# Designing a minibinder for a PEP-utilising enzyme mobile domain

The target is a PEP-utilising enzyme mobile domain-containing protein from the Parcubacteria group.

Target sequence: MIISGKVKIIRRQSDYYDITEEVIIVAKRTTPDIVVVMDKVLAIVTEVNSKLHHAAIISREYNKPLVMGVENATRKYKDGDIIFINIDKKIIC

Starting binder sequence: SAEEILEEEVRALRENGIEVDYARVEEEPDGTAEFTQIMPAKDPELARRVIRDFDEEVARRAAAQ

Co-folded model of the target and the binder:
Amino acid sequence: MIISGKVKIIRRQSDYYDITEEVIIVAKRTTPDIVVVMDKVLAIVTEVNSKLHHAAIISREYNKPLVMGVENATRKYKDGDIIFINIDKKIIC
Amino acid sequence: SAEEILEEEVRALRENGIEVDYARVEEEPDGTAEFTQIMPAKDPELARRVIRDFDEEVARRAAAQ
């Protein structure tokens, strides 16, 4: 599965309300207002790496691709960057 | 190993001039693994082709065992 889209950096709840088109969310962690804009979320990228965190719960509930543990993602990317995310399961013999 | 397969895929992407910003593999107990990469979208058609070709190669190796 390949997801491509425009990066939106989320640093605070109010940043979600700047979203006017489909985006890939990049944040240290997700916060509750992401659900208000979920119809525009292509994928979620977080710096935190915990399956018990809010991002893991909501990504499963809303069936959105999630990449966790991307160190320094909010400093590496900026609003408007276009990125690809490849997520694939393979049989390892 | 799953980590060796990840390294091979990342190398294939880089040999084709595609930057790889993030790569991770997570093995599951059932003999599968989930592979994740993040790349800048400079040449999306090339990236898709390289990934597809690599996935076919991995599938051929698995079928040969």

All structures and effects here are computed rather than measured, with each outcome judged from a predicted interface.

## The binder's strands and helices

What happens with the binder swaps E26W and T36L? E26, on the first strand, forms a salt bridge with target K51, while T36, on the second, touches target V67. This candidate is expected to hurt badly. It has no reliable predicted placement, so contacts cannot explain why, and the starting design stays.

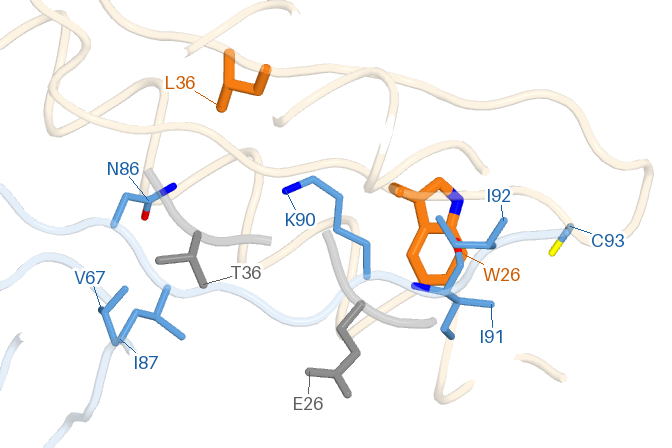
T36L and E26W laid onto the earlier pose, with old side chains gray, new ones orange and target residues, including V67 and I87, blue. These views use one predicted model apiece and draw its polar contacts as dashes; the discussion ignores those that don't recur across predictions.

How do E9R and I51L fare? In the binder's helices, E9 pairs with target K90 and I51 rests against target N86. The swaps are expected to hurt. R9 forms a salt bridge with target D88 instead, and L51 still meets N86. Placing a positive charge near K90 may cost more than the new pairing returns.

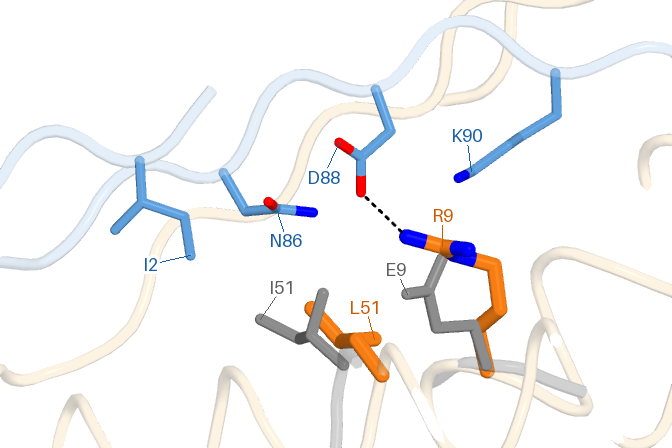
E9R and I51L with target I2, N86, D88 and K90.

What about T36F and D55W? Binder T36 touches target V67, and D55 bridges to target K90 while sitting near the similarly charged D88. Together they are expected to help, making this the best design so far. F36 reaches target I87 as well as V67, and W55 lies against K90, though binder E9 loses its salt bridge. Added nonpolar contact may explain the gain, but neither swap is tested alone.

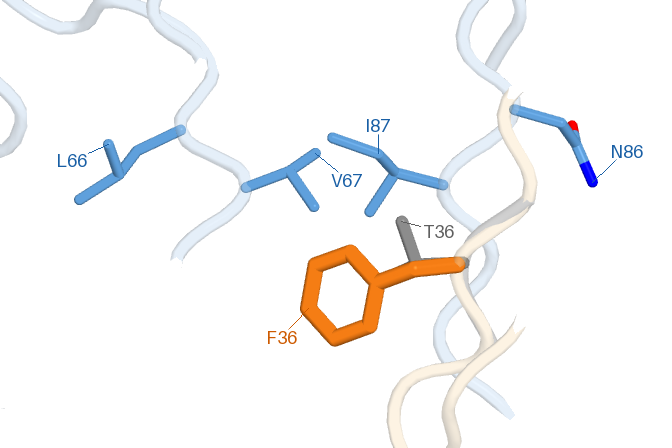
T36F with target L66, V67, N86 and I87.

## Along the paired strand

With F36 and W55 carried forward, what do F35M and I38F do? Binder F35 lies against target K90 and I92, and I38 against target V45, V70 and I83. The pair is expected to hurt greatly. M35 keeps only its backbone hydrogen bond to target D88. F38 gains neighbours, but binder Y22 loses its contacts with target V67, M68 and G69, perhaps through crowding.

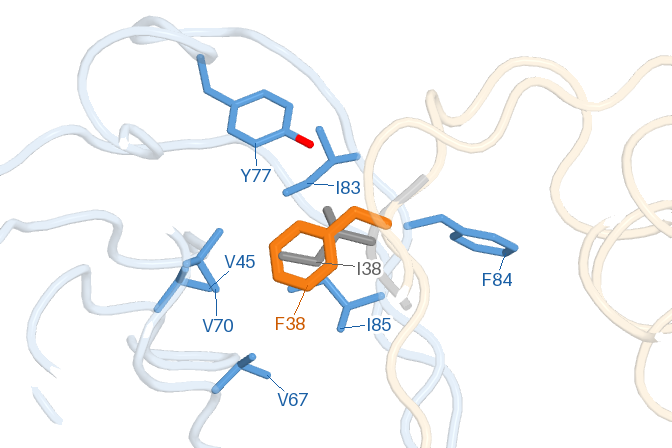
I38F among target V45, V67, V70, Y77, I83 and I85.

Where do E34N and I51H lead? Binder E34 touches target K89, and I51 touches target N86. Compared with the best design so far, they are expected to hurt. H51 hydrogen-bonds to target N86 and D88, but N34 only grazes the surface, and binder D21 loses a salt bridge to target K76. The new bonds may not repay those losses.

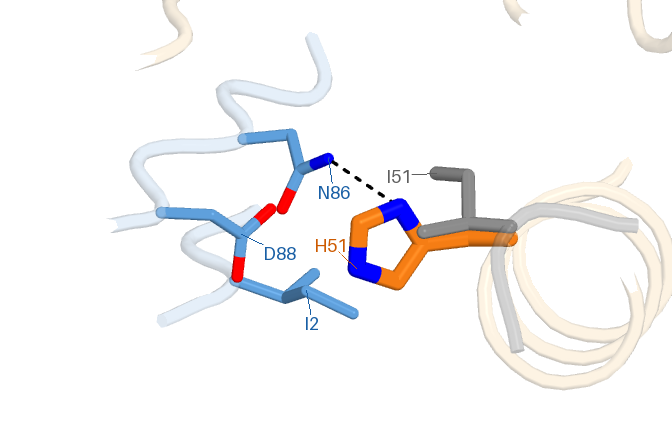
I51H with target I2, N86 and D88.

What if neighbouring rings change through F35I and F36Q? Binder F35 covers target K90 and I92, and F36 covers target V67 and I87. This is expected to hurt severely. I35 now leans on D88 of the target, and Q36 retains only V67. Neither seems to replace the broad nonpolar face of phenylalanine.

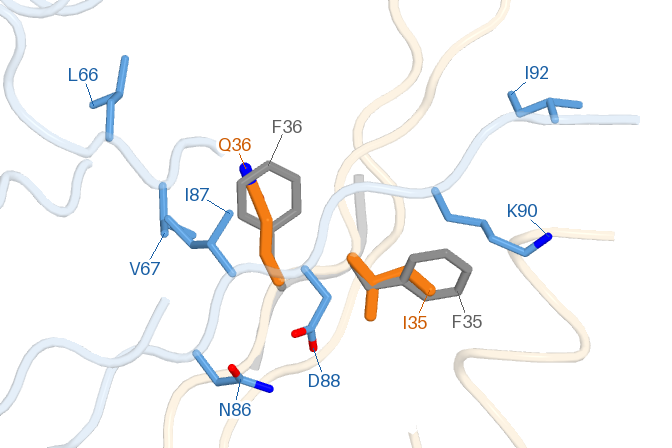
F35I and F36Q with target V67, I87, D88, K90 and I92.

How does a candidate with I5K and F35L compare? Binder I5 just brushes target I92, which F35 contacts along with K90. These swaps are expected to hurt a great deal. K5 finds no lasting partner, and L35 keeps K90 but misses I92, suggesting that being hydrophobic is not enough at position 35.

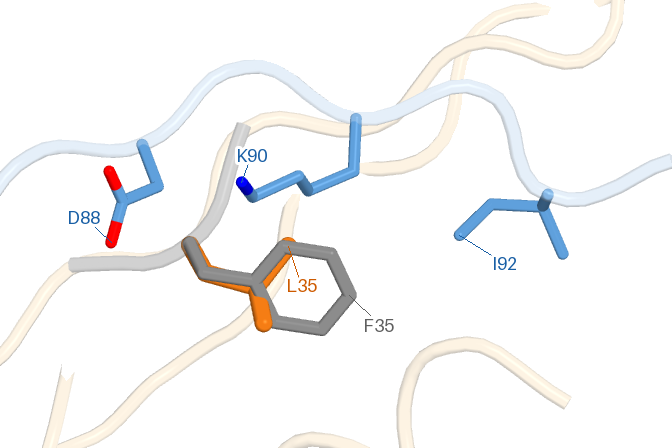
F35L with target D88, K90 and I92.

What comes of F35A with I38M? The binder's F35 meets target K90 and I92, while I38 sits among target V45, V70 and I83. The combination is expected to hurt sharply, and no dependable bound arrangement emerges. Removing the ring may leave a gap, but there are no contacts to confirm it.

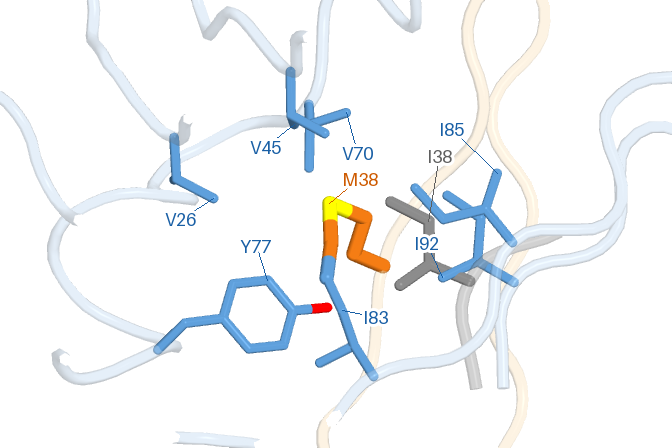
I38M with target V45, V70, Y77, I83 and I85.

## The first strand and the rest of the binding face

What is the effect of Y22L and R24Q? Both original binder residues hydrogen-bond to the backbone of target M68, and Y22 also covers target V67, G69 and V70. Replacing them is expected to hurt heavily. The binder's placement becomes uncertain, so a weakened hold on this patch is only a possible cause.

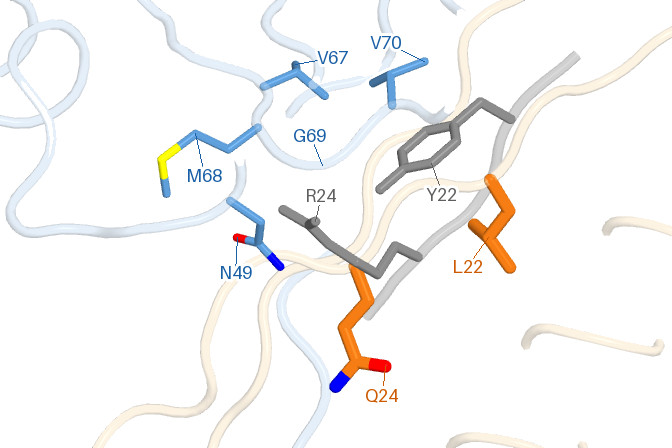
Y22L and R24Q with target N49, V67, M68, G69 and V70.

Do F35Y and I51V make a difference? Binder F35 contacts target K90 and I92, and I51 contacts target N86. They are expected to hurt. Y35 keeps K90 but loses I92, and the shorter V51 scarcely reaches N86. The added hydroxyl may shift the ring, although either swap could be responsible.

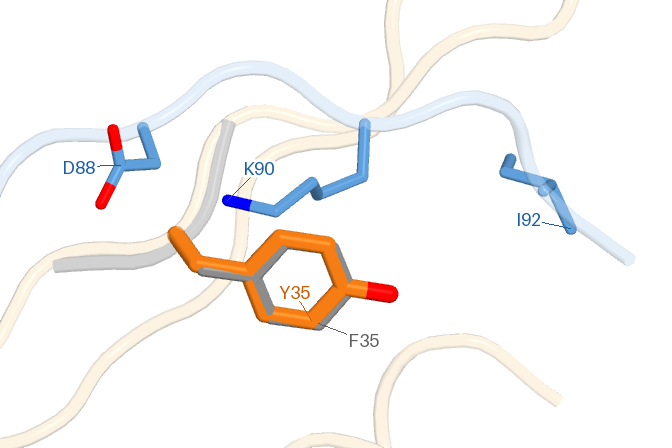
F35Y with target D88, K90 and I92.

And Y22N with M39L? Binder Y22 spans the target stretch from V67 to V70, while M39 meets target F84 through both backbone and side chain. This candidate is expected to hurt substantially. The complex is too uncertain to yield contacts, though small, polar asparagine would plausibly cover the valines poorly.

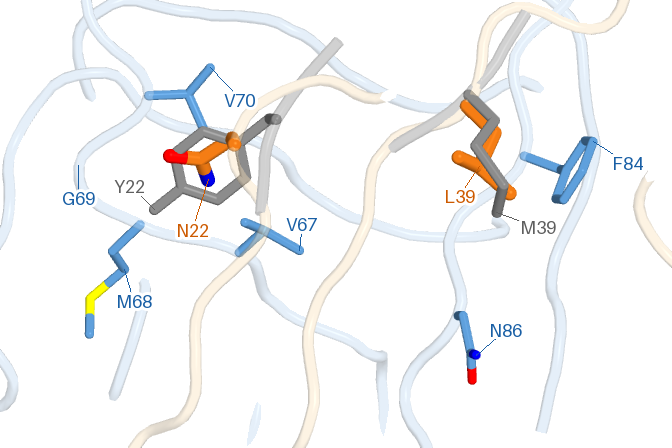
Y22N and M39L with target V67, M68, V70 and F84.

What follows from D21R and E34D? Binder D21 has a salt bridge to target K76 and a hydrogen bond to target Y77, and E34 touches target K89. The swaps are expected to hurt. D34 gains a salt bridge to K89, but R21 merely rests on Y77. Arginine probably suits the neighbourhood of a lysine less well than aspartate does.

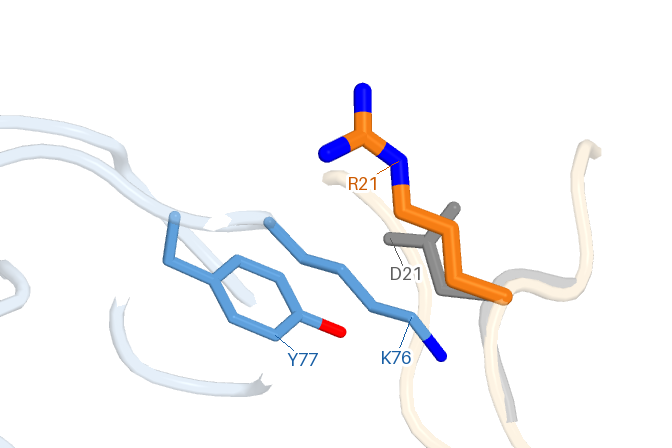
D21R with target K76 and Y77.

How does the interface take I38R and R48Y? Binder I38 nestles against target V45, V70 and I83, and R48, in the second helix, touches target I2. The change is expected to hurt badly, leaving no trustworthy placement. Putting a charge in a nonpolar pocket is a likely cause, though no contacts show it.

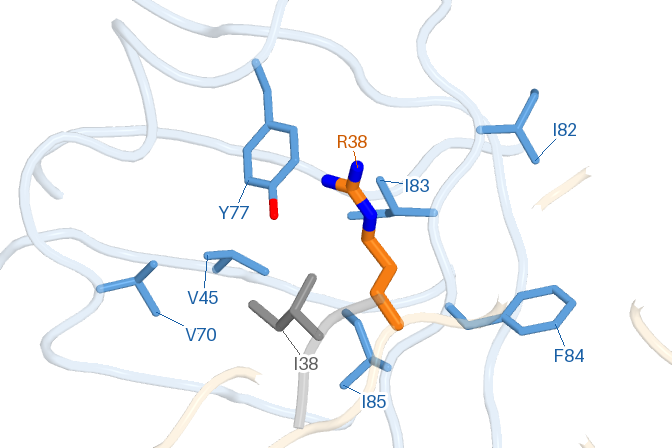
I38R laid onto the earlier pose, among target V45, V70, Y77, I83 and I85.

## The middle of the paired strand

What do S1Q and Q37L bring? Binder S1 has no stable target contact, and Q37 hydrogen-bonds to target N86, both within the strand pairing and beyond it. They are expected to help, and both join the best design so far. Q1 stays free, while L37 keeps the backbone bond and lies against N86. That packing is the likelier cause, although the swaps are not separated.

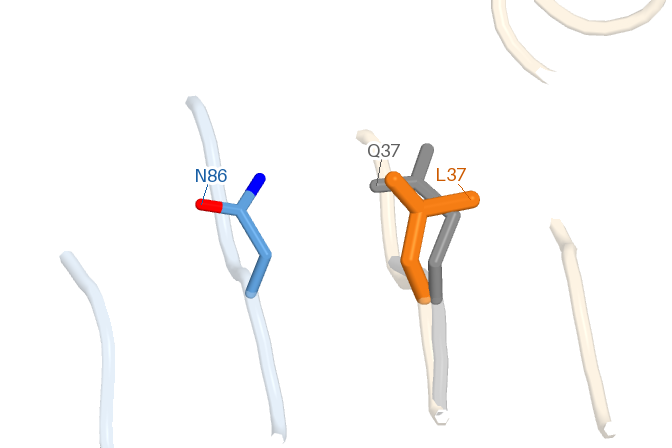
Q37L with target N86.

On that new background, how do F36T and M39V perform? Binder F36 touches target V67 and I87, and M39 touches target F84. This pair is expected to hurt. V39 preserves its contacts with F84, but T36 misses I87, which supports the idea that the ring's reach matters.

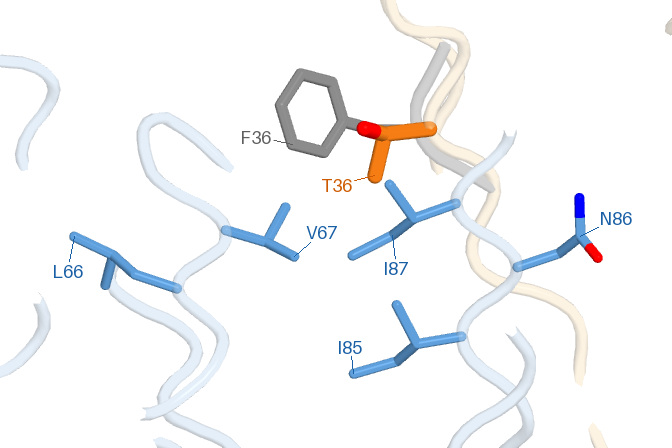
F36T with target L66, V67, I85, N86 and I87.

What if F35Y comes with M39F? Binder F35 rests on target K90 and I92, and M39 on target F84. The candidate is expected to hurt. F39 adds contact with target N86, but Y35 again loses I92, and binder A47 parts from F84. Either new ring may disturb the fit.

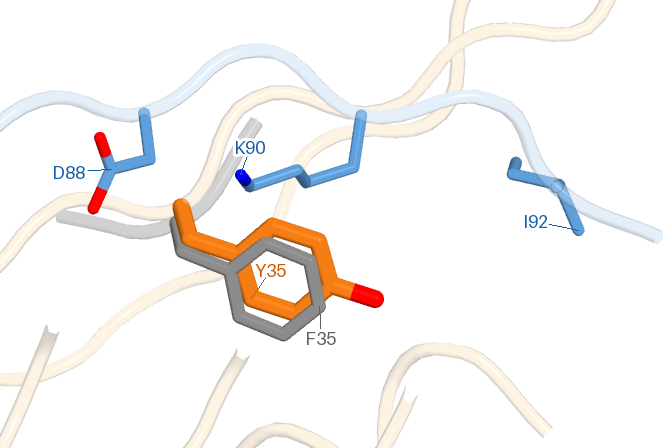
F35Y beside target D88, K90 and I92.

## The target's loops and chain end

Where do Y22H and I38V leave things? Binder Y22 covers target V67, G69 and V70 and bonds to M68, while I38 meets target V45, V70 and I83. They are expected to make little difference, and are not kept. H22 touches only V70, and V38 only V67. The contacts do not explain this tolerance, though a ring and a branched nonpolar side chain both survive.

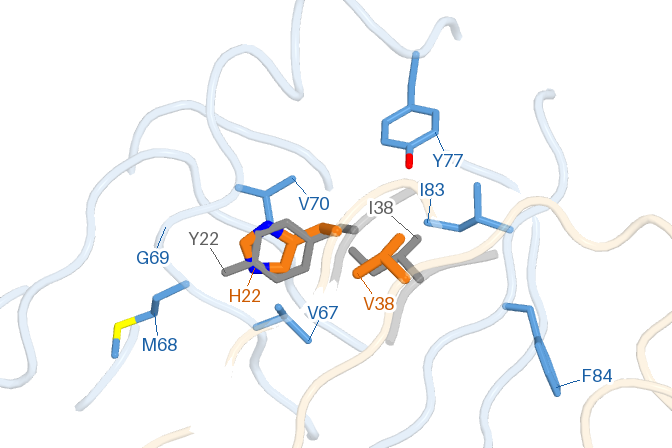
I38V and Y22H with target V67, M68, G69, V70 and I83.

What results from G31I and E34Y? Binder G31 makes a backbone hydrogen bond with target I92, and E34 touches target K89. These swaps are expected to hurt greatly. No clear binding arrangement is predicted, so the reason is open, but the start of this strand may need glycine's backbone freedom.

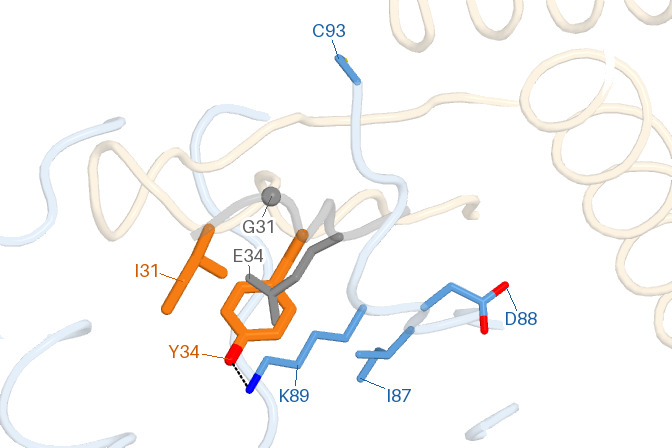
E34Y and G31I with target I87, D88, K89 and C93.

How about Y22F and V58Y? Binder Y22 lies over target V67, G69 and V70 and bonds to the M68 backbone, while V58 now has no consistent partner. The pair is expected to help, and both swaps are kept. F22 retains the packing without the bond, Y58 hydrogen-bonds to the backbone of target C93, and binder R24 gains a bond to target N49. These additions may outweigh the lost bond, but neither swap can take sole credit.

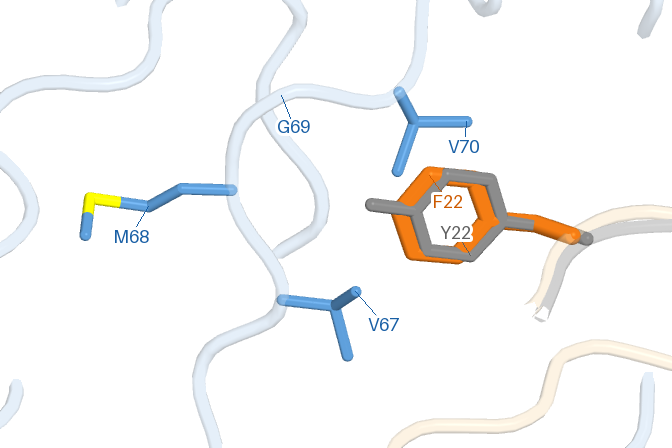
Y22F with target V67, M68, G69 and V70.

## The whole interface

The best design overall carries S1Q, Y22F, T36F, Q37L, D55W and V58Y. Together these are expected to help greatly relative to the start, and the interface is predicted with confidence.

Final binder sequence: QAEEILEEEVRALRENGIEVDFARVEEEPDGTAEFFLIMPAKDPELARRVIRDFWEEYARRAAAQ

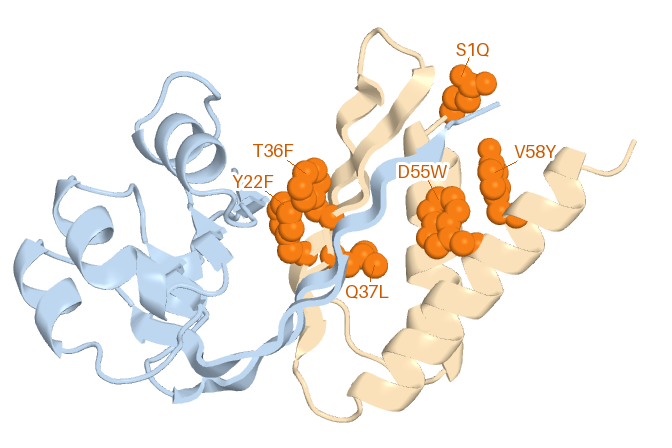
The final complex, with the target pale blue, the binder pale orange and side chains that differ from the start as orange spheres.

What does this target want from a binder? The predictions favor backbone pairing between binder residues 31 to 41 and the target stretch from I82 to I92, reinforced by nonpolar side chains. They prefer phenylalanine at binder position 35 for target K90 and I92, phenylalanine at 36 for target V67 and I87, leucine at 37, and isoleucine or valine at 38. Around that strand, they favor an acid at 21 facing target K76, a ring at 22, arginine at 24, and aromatic residues at 55 and 58.

The predictions argue against replacing binder F35, even with tyrosine, putting bulk or charge at 38, or removing the ring at 22. Candidates altering binder G31, E34, M39 or I51 also fare worse. Because every swap comes with a partner, each single-position preference remains an inference.